# Mutating an antibody Fv against an HNH nuclease domain-containing protein

The surface this Fv covered on its target, an HNH nuclease domain-containing protein from Actinomycetota, was built around a helix near the N-terminus and a neighboring stretch of loop and short helix. It mixed exposed hydrophobic side chains with arginines and glutamates.

Target sequence: MAEHRLVMARALGRALYEDEVVHHRNGHRTDNRLENLELWTTSHPSGQRIEDKVEFAVQILGRYAPDRLAQLLPEHDRGADDDHPHPCG

Starting Fv: VH: EVQLVQSGAEVKKPGESLRISCKGSGYNFTYYLIEWVRQMPGKGLEWMGDILSKYSRTNYSPSFQGHVTISADKSISTAYLQWSSLKASDTAMYYCARQESQTNFALGYWGQGTLVTVSS VL: DIVMTQTPLSLPVTPGEPASISCKSSQSLLLEGGGNIYLTWYLQKPGQSPQLLIYWASNRASGVPDRFSGSGSGTDFTLKISRVEAEDVGVYYCQNDLEIPTTFGQGTKLEIK

Predicted starting complex, target first:
Amino acid sequence: MAEHRLVMARALGRALYEDEVVHHRNGHRTDNRLENLELWTTSHPSGQRIEDKVEFAVQILGRYAPDRLAQLLPEHDRGADDDHPHPCG
Amino acid sequence: EVQLVQSGAEVKKPGESLRISCKGSGYNFTYYLIEWVRQMPGKGLEWMGDILSKYSRTNYSPSFQGHVTISADKSISTAYLQWSSLKASDTAMYYCARQESQTNFALGYWGQGTLVTVSS
Amino acid sequence: DIVMTQTPLSLPVTPGEPASISCKSSQSLLLEGGGNIYLTWYLQKPGQSPQLLIYWASNRASGVPDRFSGSGSGTDFTLKISRVEAEDVGVYYCQNDLEIPTTFGQGTKLEIK
């Protein structure tokens, strides 16, 4: 695992997913300061149908912004707290 | 100059709540891990967990998961360690520390420690 | 979890003599694919907060005298003091700095005979 991925993983408190790339903001690949790093994803919808894109949007929100996803769902469909051992998402 | 200044010593009874603080200065607080380390009387160092306030992400040692809460208020560059119900076994010195640099996780800067005494 | 084991736990030394402390990790601390070795050494002097001595197994922190040196590979690490001085008394800790939880060794108390 490259140093910039380790720095980002430690900052996020989790391992990085296979579809995650750590980008250097200034383009200098030896400058691994956290403030020069951005988390990017190579993931994309499984297809071009509207439901494929909606499903992708829900998956992205579930992974990266679960609170925002929870605000969009009806009350009875909402998942567990993000600190629980049984995460939804 | 990087400094970590902790809140003062505490004397509490079992079952009481407590929040102690660690104020960082001299650097951009949000880009550095703040880590909490416990030292029970006469014992070694134990890593309790850390927080990166830029992402509001905390990690806990399994030994402390569910017993303490680590948080931060980045607007005042302050990290917190909190108990909802103290036990006598929580009597210890508690240190906060900051990583040496954004790429070096070694703890280069340490607070002065907060002594917490929990007794009936 | 990576277990860090220090030996000895107590180290009486005559001033001016060398000292050596061993730290062993249950897993390699080398970053996969090349890079640094994530082993750190600290000294806690009596009544003080811990202070950083060595990072990445062999790099002295700023202000640390050159009589302190770190070495090792993978899972076996050594901290050496070439000539112990009175101000070196205290407890020495090694730490895994590669994986969470970032675990400490039990500590080695260095004292003057």

All structures and binding outcomes here were computed, and none was measured. Binder residues carry HC or LC for the heavy or light chain, and residues without a prefix belong to the target. Numbering runs sequentially along each chain, with no antibody scheme. Each step was made on the template, meaning the best design up to that point.

## Step 1: HC Y55R + LC D97Q

With HC Y55R + LC D97Q, the predicted result was a loss of binding. HC Y55, in CDR-H2, had rested against target M8, A11 and L12, whereas the arginine only grazed the surface. LC 97, in CDR-L3, brushed R10 both before and after. Trading an aromatic ring for a charge on a hydrophobic patch was the likelier cause, though the mutations were not separated.

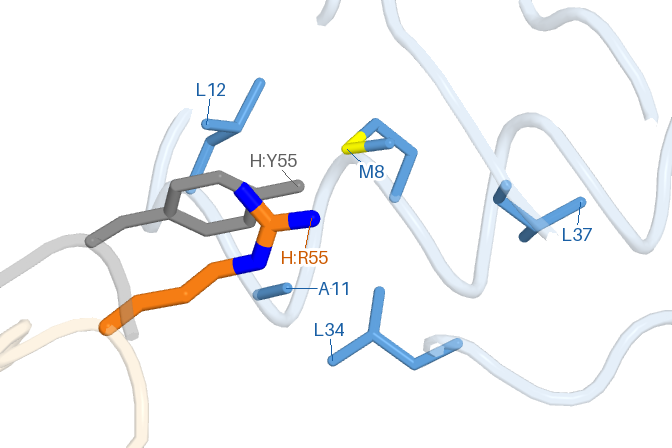
HC Y55R near target M8, A11, L12, L34 and L37, with the old side chain gray, the new one orange and target residues blue. Throughout, dashed lines are the polar contacts of just the one model drawn; the description keeps to bonds found in a majority of the models.

## Step 2: HC Y32D

For HC Y32D, the computed verdict was an improved binder, and it became the template. The CDR-H1 tyrosine had made no steady contact, and the aspartate sat near target E35, a like-charge pairing that could hardly explain the gain.

However, the whole pose shifted. HC L33 moved from R10 onto A11 and L34, HC Y31 left L34 and picked up R25, and HC E35 lost its salt bridge to R10. The benefit may have come from this reseating, which gave HC L33 hydrophobic partners.

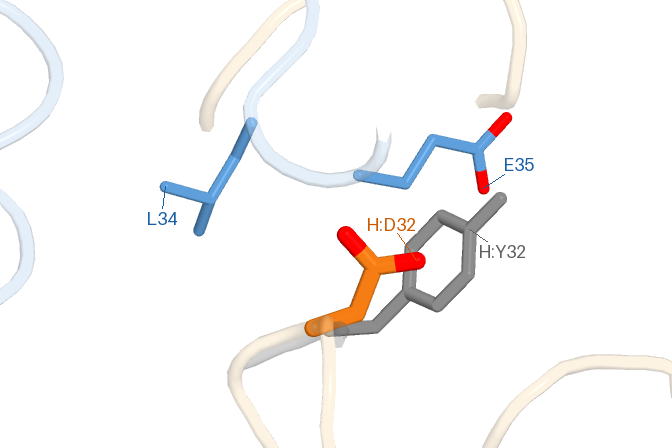
HC Y32D with target L34 and E35, the old binder overlaid on the new pose.

## Step 3: HC Y31R + HC F105P + LC N36F

Predicted binding with HC Y31R + HC F105P + LC N36F worsened sharply. In the template, HC Y31 lay against R25 and E35, HC F105 in CDR-H3 covered V7, R10 and A11, and LC N36 in CDR-L1 hydrogen-bonded to E3. The variant could not be placed reliably, so its contacts were unknown. Any of the three could have hurt, by putting a positive charge beside R25, stripping a ring off the helix or removing a hydrogen bond.

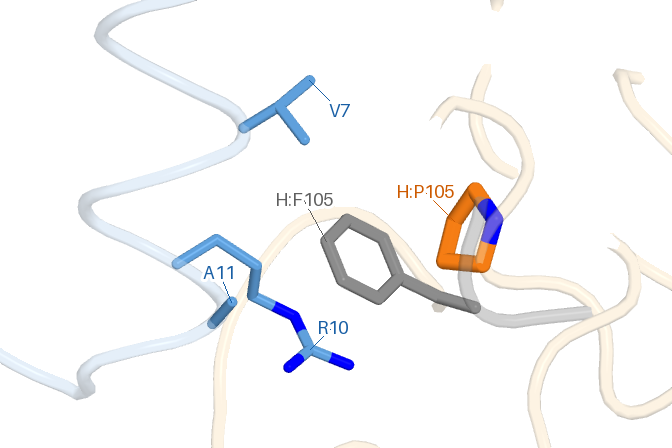
HC F105P overlaid on the template pose, with target V7, R10 and A11.

## Step 4: HC L52R + HC Y55L + HC N104L

Variant HC L52R + HC Y55L + HC N104L was modelled as a compromised binder. HC 52 exchanged A11 for L34. HC Y55 had contacted M8, L12 and L39 and hydrogen-bonded to the L39 backbone, but leucine found no lasting partner.

In CDR-H3, HC N104 had hydrogen-bonded to the backbone of N32 and L34. Leucine there still made contact, with E3, V7, N32 and R33, but lacked the amide for those bonds. Losing backbone bonds at two sites plausibly outweighed the new packing.

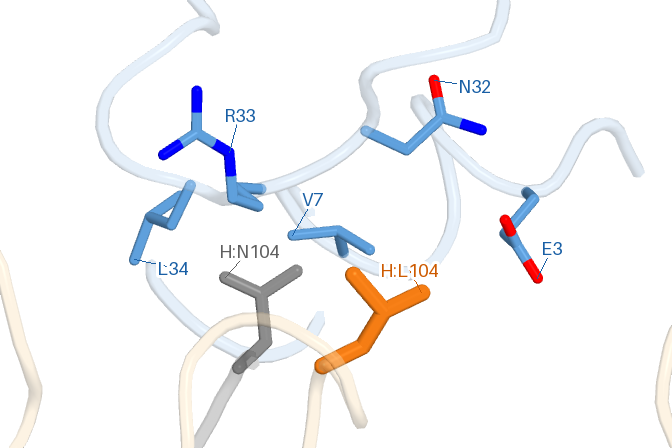
HC N104L with target E3, V7, N32, R33 and L34.

## Step 5: HC Y55K

Putting HC Y55K into the template led to a large predicted loss of binding, and no dependable pose emerged. As a lone mutation, it tied the loss to this position. Lysine presumably could not replace a broad ring lying over M8, L12 and L39 while also bonding to the L39 backbone. That reading fitted the earlier arginine and leucine variants too.

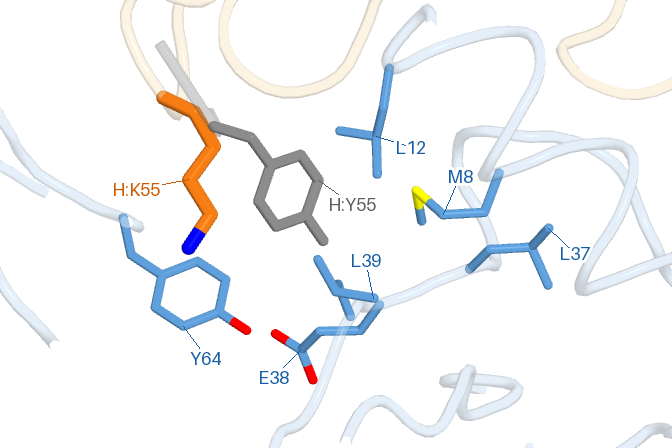
HC Y55K overlaid on the template pose, with target M8, L12, L37, E38, L39 and Y64.

## Step 6: HC S101F + LC D97G

The computed verdict on HC S101F + LC D97G was a severely impaired binder. HC S101 had only skimmed R33, and LC D97 had made a backbone hydrogen bond to R10. With no trustworthy pose for the variant, the cause stayed open. Phenylalanine may have crowded CDR-H3, or glycine may have loosened CDR-L3.

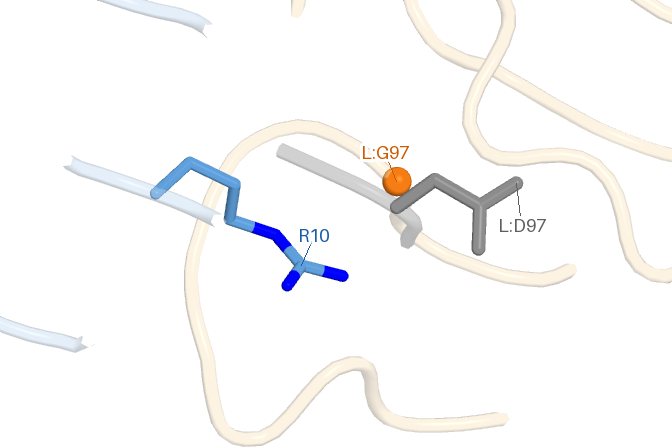
LC D97G overlaid on the template pose, with target R10.

## Step 7: HC Y55P + LC L31V

Modelled binding with HC Y55P + LC L31V fell steeply. Proline kept only a glancing touch on L12, giving up M8, L39 and the backbone hydrogen bond. In CDR-L1, the shorter valine held L6 but no longer reached E3, and elsewhere HC N104 lost its packing against L34. Given step 5, the missing tyrosine was the main suspect.

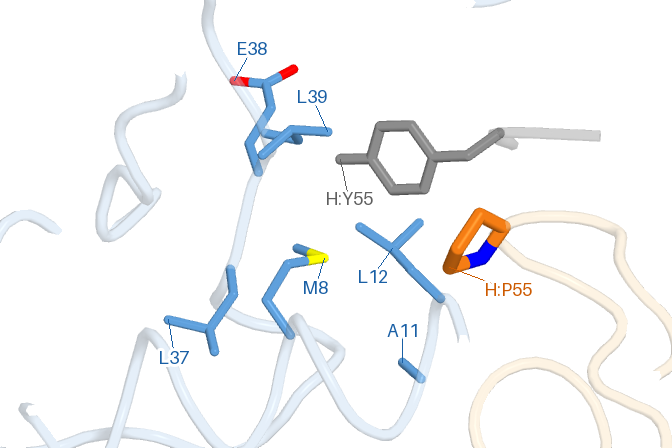
HC Y55P with target M8, A11, L12 and L37 to L39.

## Step 8: HC D32Y + LC N36D

Taking on HC D32Y + LC N36D cost the Fv a great deal of predicted binding. The restored tyrosine again had no stable partner, and the pose shifted, returning HC L33 to R10 and HC Y31 to L34. Meanwhile, LC 36 went from hydrogen-bonding with E3 to holding a negative charge beside it. Undoing step 2 and adding that repulsion probably both contributed.

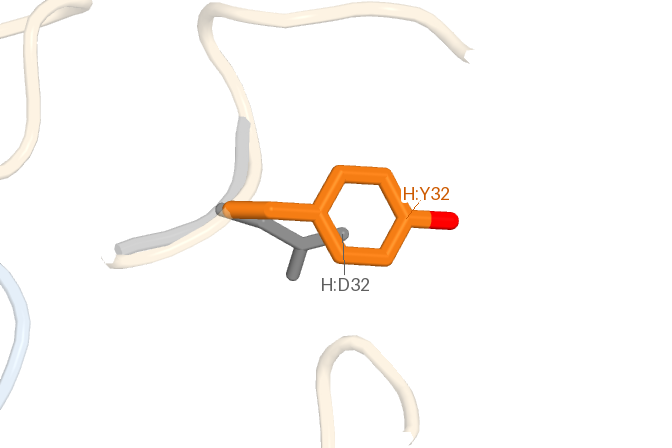
HC D32Y with the old binder overlaid on the new pose and no target residue near enough to draw.

## Step 9: HC R57L

For HC R57L, the prediction was a much weaker binder. This CDR-H2 arginine had lain against L12 and R14 and hydrogen-bonded to the L12 backbone. Leucine kept only the L12 packing, while HC L52 lost A11 and HC Y55 lost M8.

The arginine's closeness to positively charged R14 could have looked like a flaw. Its reach and hydrogen bond were apparently worth more than any repulsion, perhaps because they also held the rest of the loop in place.

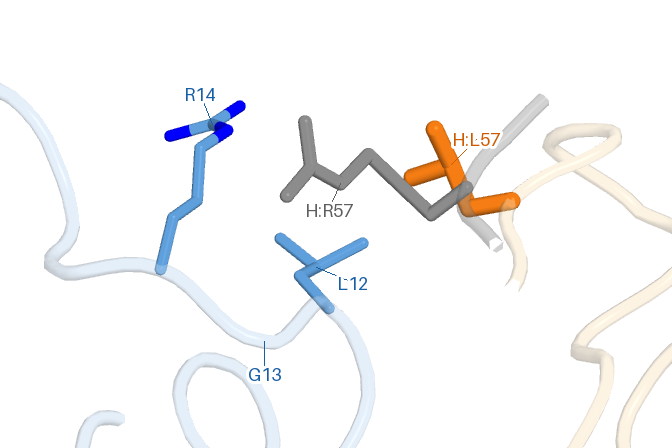
HC R57L with target L12, G13 and R14.

## Step 10: LC L98W + LC E99L

Variant LC L98W + LC E99L behaved as an improved binder in the predictions, and both mutations were carried forward. Tryptophan kept the backbone hydrogen bond from LC 98 to R10 and added packing against L6 and R10. LC 99 went from faint contact with R10 to none that persisted.

Elsewhere, HC Y31 and HC K54 gained contacts with E38, while LC L31 lost E3 and L6 and HC N104 lost V7. An indole suits both leucine and arginine as neighbors, so the tryptophan seemed the likelier contributor, but this step did not isolate it.

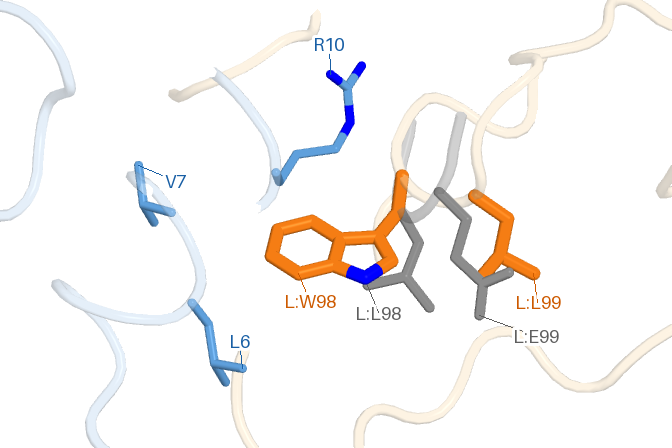
LC L98W + LC E99L with target L6, V7 and R10.

## Step 11: HC L33I + HC L52A + HC S101N

With HC L33I + HC L52A + HC S101N, the expected result was a large loss of binding. Isoleucine at HC 33 kept A11 but lost L34, alanine at HC 52 still met A11, and HC 101 lost its light touch on R33. The pose shifted, and HC Y31 let go of R25 and E38.

The salt bridge from HC E35 to target R10 returned without rescuing the design. Reshaping the two leucines may have unseated the hydrophobic center, although the asparagine could not be cleared.

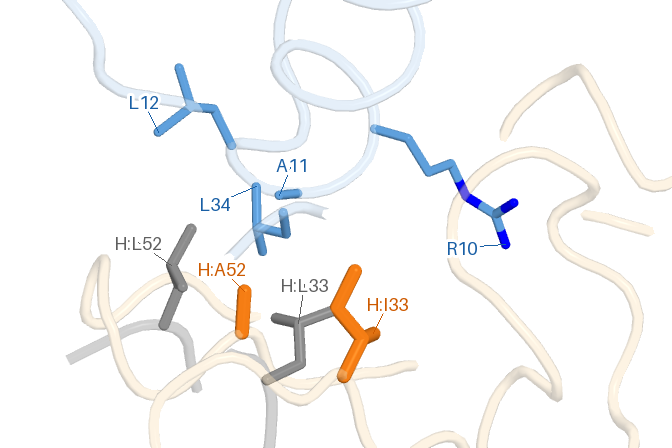
HC L33I + HC L52A with target R10, A11, L12 and L34.

## Step 12: HC D32K + LC D97Y + LC W98F

The modelled verdict on HC D32K + LC D97Y + LC W98F was a badly impaired binder, whose placement was too uncertain to read. In this template, HC D32 touched target E35 and hydrogen-bonded to its backbone despite their like charges. LC D97 and LC W98 both held R10, with the tryptophan also covering L6. Lysine near E35 looked complementary on paper, but any benefit was invisible alongside two changes at the R10 site.

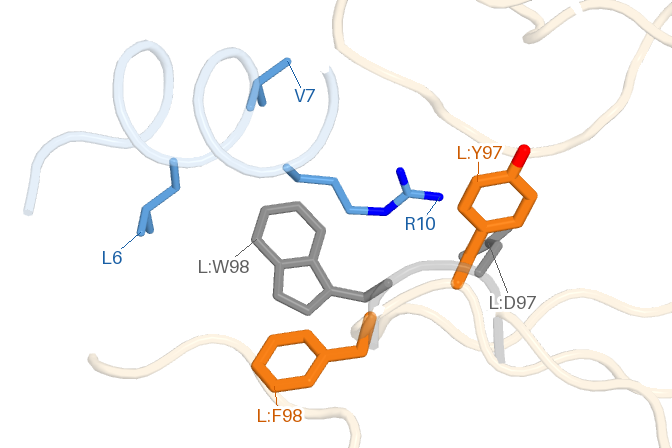
LC W98F + LC D97Y overlaid on the template pose, with target L6, V7 and R10.

## Step 13: HC N104T

Computed binding with HC N104T alone worsened drastically, leaving no credible pose. The asparagine had nestled against R33 and L34 while bonding to the backbone of N32 and L34. Threonine is also polar, but it is shorter and beta-branched, and its hydroxyl probably could not reproduce the amide's donor and acceptor geometry.

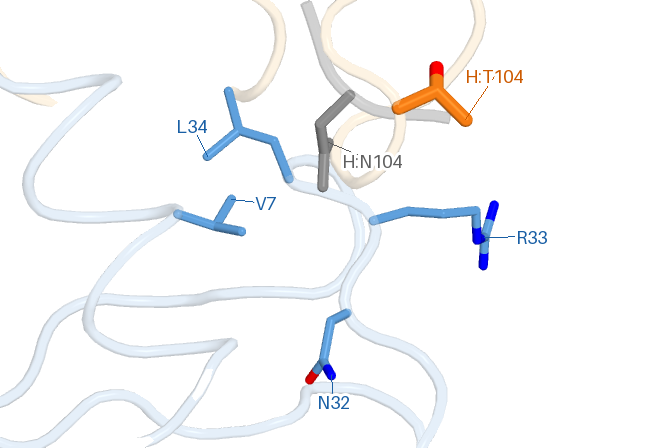
HC N104T overlaid on the template pose, with target V7, N32, R33 and L34.

## Step 14: HC N28D + LC D97S + LC I100L

Variant HC N28D + LC D97S + LC I100L came out as a better predicted binder and became the template. HC N28, in CDR-H1, had hardly reached R25, whereas aspartate formed a salt bridge with it. LC 97 kept its backbone hydrogen bond to R10, and LC 100 stayed packed against the same arginine. The salt bridge was the only new contact and an appealing explanation, but the gain belonged to the three together.

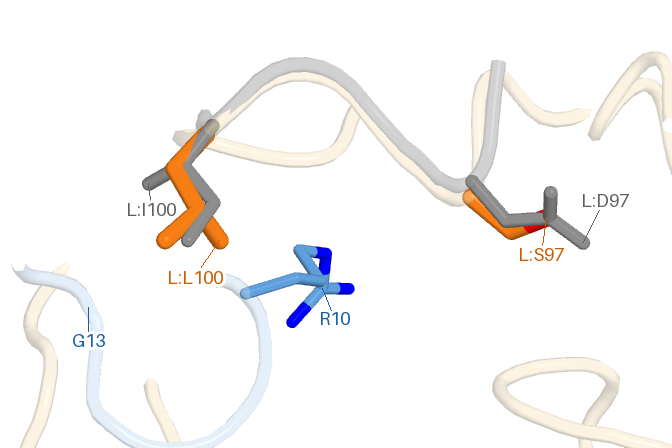
LC I100L + LC D97S with target R10 and G13.

## Step 15: LC G35D + LC L99E

Adding LC G35D + LC L99E produced essentially no change in predicted binding, so the template stayed. Neither position engaged the target steadily, before or after. Restoring glutamate at LC 99 with no evident cost supported the idea that tryptophan had driven step 10.

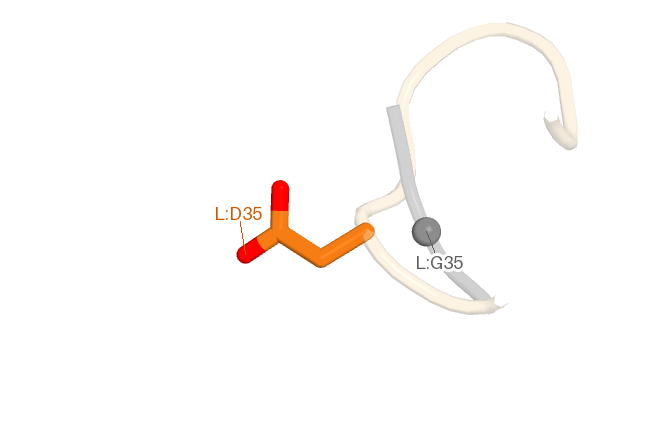
LC G35D, with no target residue near enough to draw.

## Step 16: HC R57I + HC N104E

For HC R57I + HC N104E, the computed verdict was an impaired binder. Like leucine earlier, isoleucine at HC 57 touched L12 but lost R14 and the backbone hydrogen bond, and HC L52 again slipped off A11. Glutamate at HC 104 lay against V7 and N32, lost both backbone bonds and brought its charge near E3. Either mutation could have accounted for the decline.

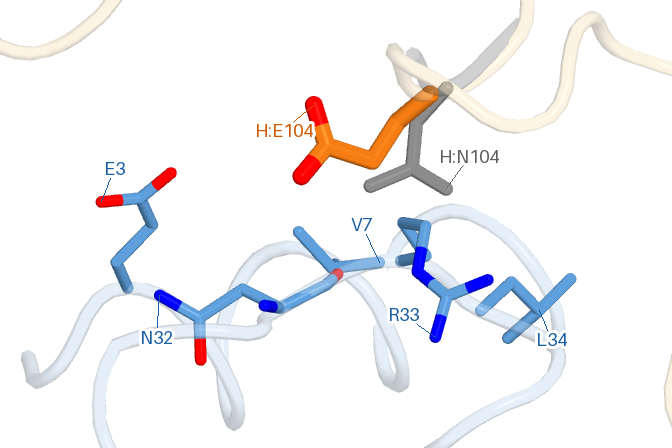
HC N104E with target E3, V7, N32, R33 and L34.

## The final design

The best design was the step 14 template, predicted to bind far better than the starting Fv. It carried HC N28D + HC Y32D + LC D97S + LC L98W + LC E99L + LC I100L.

Final Fv: VH: EVQLVQSGAEVKKPGESLRISCKGSGYDFTYDLIEWVRQMPGKGLEWMGDILSKYSRTNYSPSFQGHVTISADKSISTAYLQWSSLKASDTAMYYCARQESQTNFALGYWGQGTLVTVSS VL: DIVMTQTPLSLPVTPGEPASISCKSSQSLLLEGGGNIYLTWYLQKPGQSPQLLIYWASNRASGVPDRFSGSGSGTDFTLKISRVEAEDVGVYYCQNSWLLPTTFGQGTKLEIK

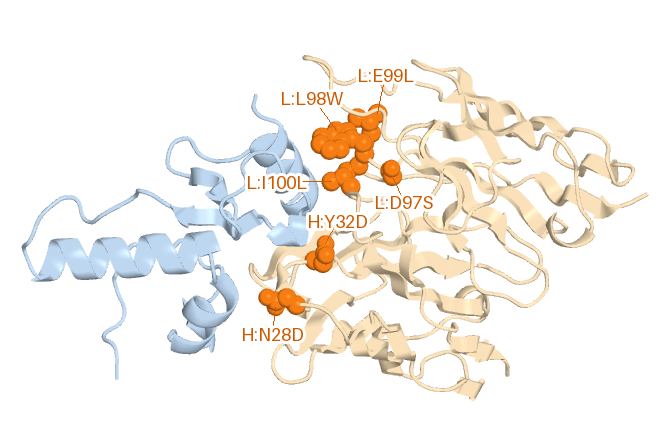
The final complex, with the target pale blue, the binder pale orange and side chains that differ from the start as orange spheres.

## What this target wanted from a binder

The predictions most clearly favored three side chains that combined packing with hydrogen bonds to the target backbone. These were tyrosine at HC 55 over M8, L12 and L39, arginine at HC 57 along L12 and R14, and asparagine at HC 104 against N32 to L34. Aspartate at HC 32 also had single-mutation support, apparently through its effect on the pose.

With less direct evidence, they favored hydrophobic cover for V7, A11 and L34 from HC L33, HC L52 and HC F105. Target R10 was best served by tryptophan at LC 98, an aliphatic residue at LC 100 and backbone bonds from CDR-L3. Around this center, the final model placed HC Y31 against R25 and E38, and paired HC D28 with R25, HC K54 with E38 and HC R98 with target E35. LC 35 and LC 99 appeared tolerant.

The predictions disfavored charged or aliphatic replacements for HC Y55, aliphatic ones for HC R57, and even threonine for HC N104. Combinations that put proline at a contact position, reshaped the central leucines or set an acid beside E3 also fared poorly. Charge alone was an unreliable guide, since the best predicted binder kept two like-charge pairs and had given up a starting salt bridge.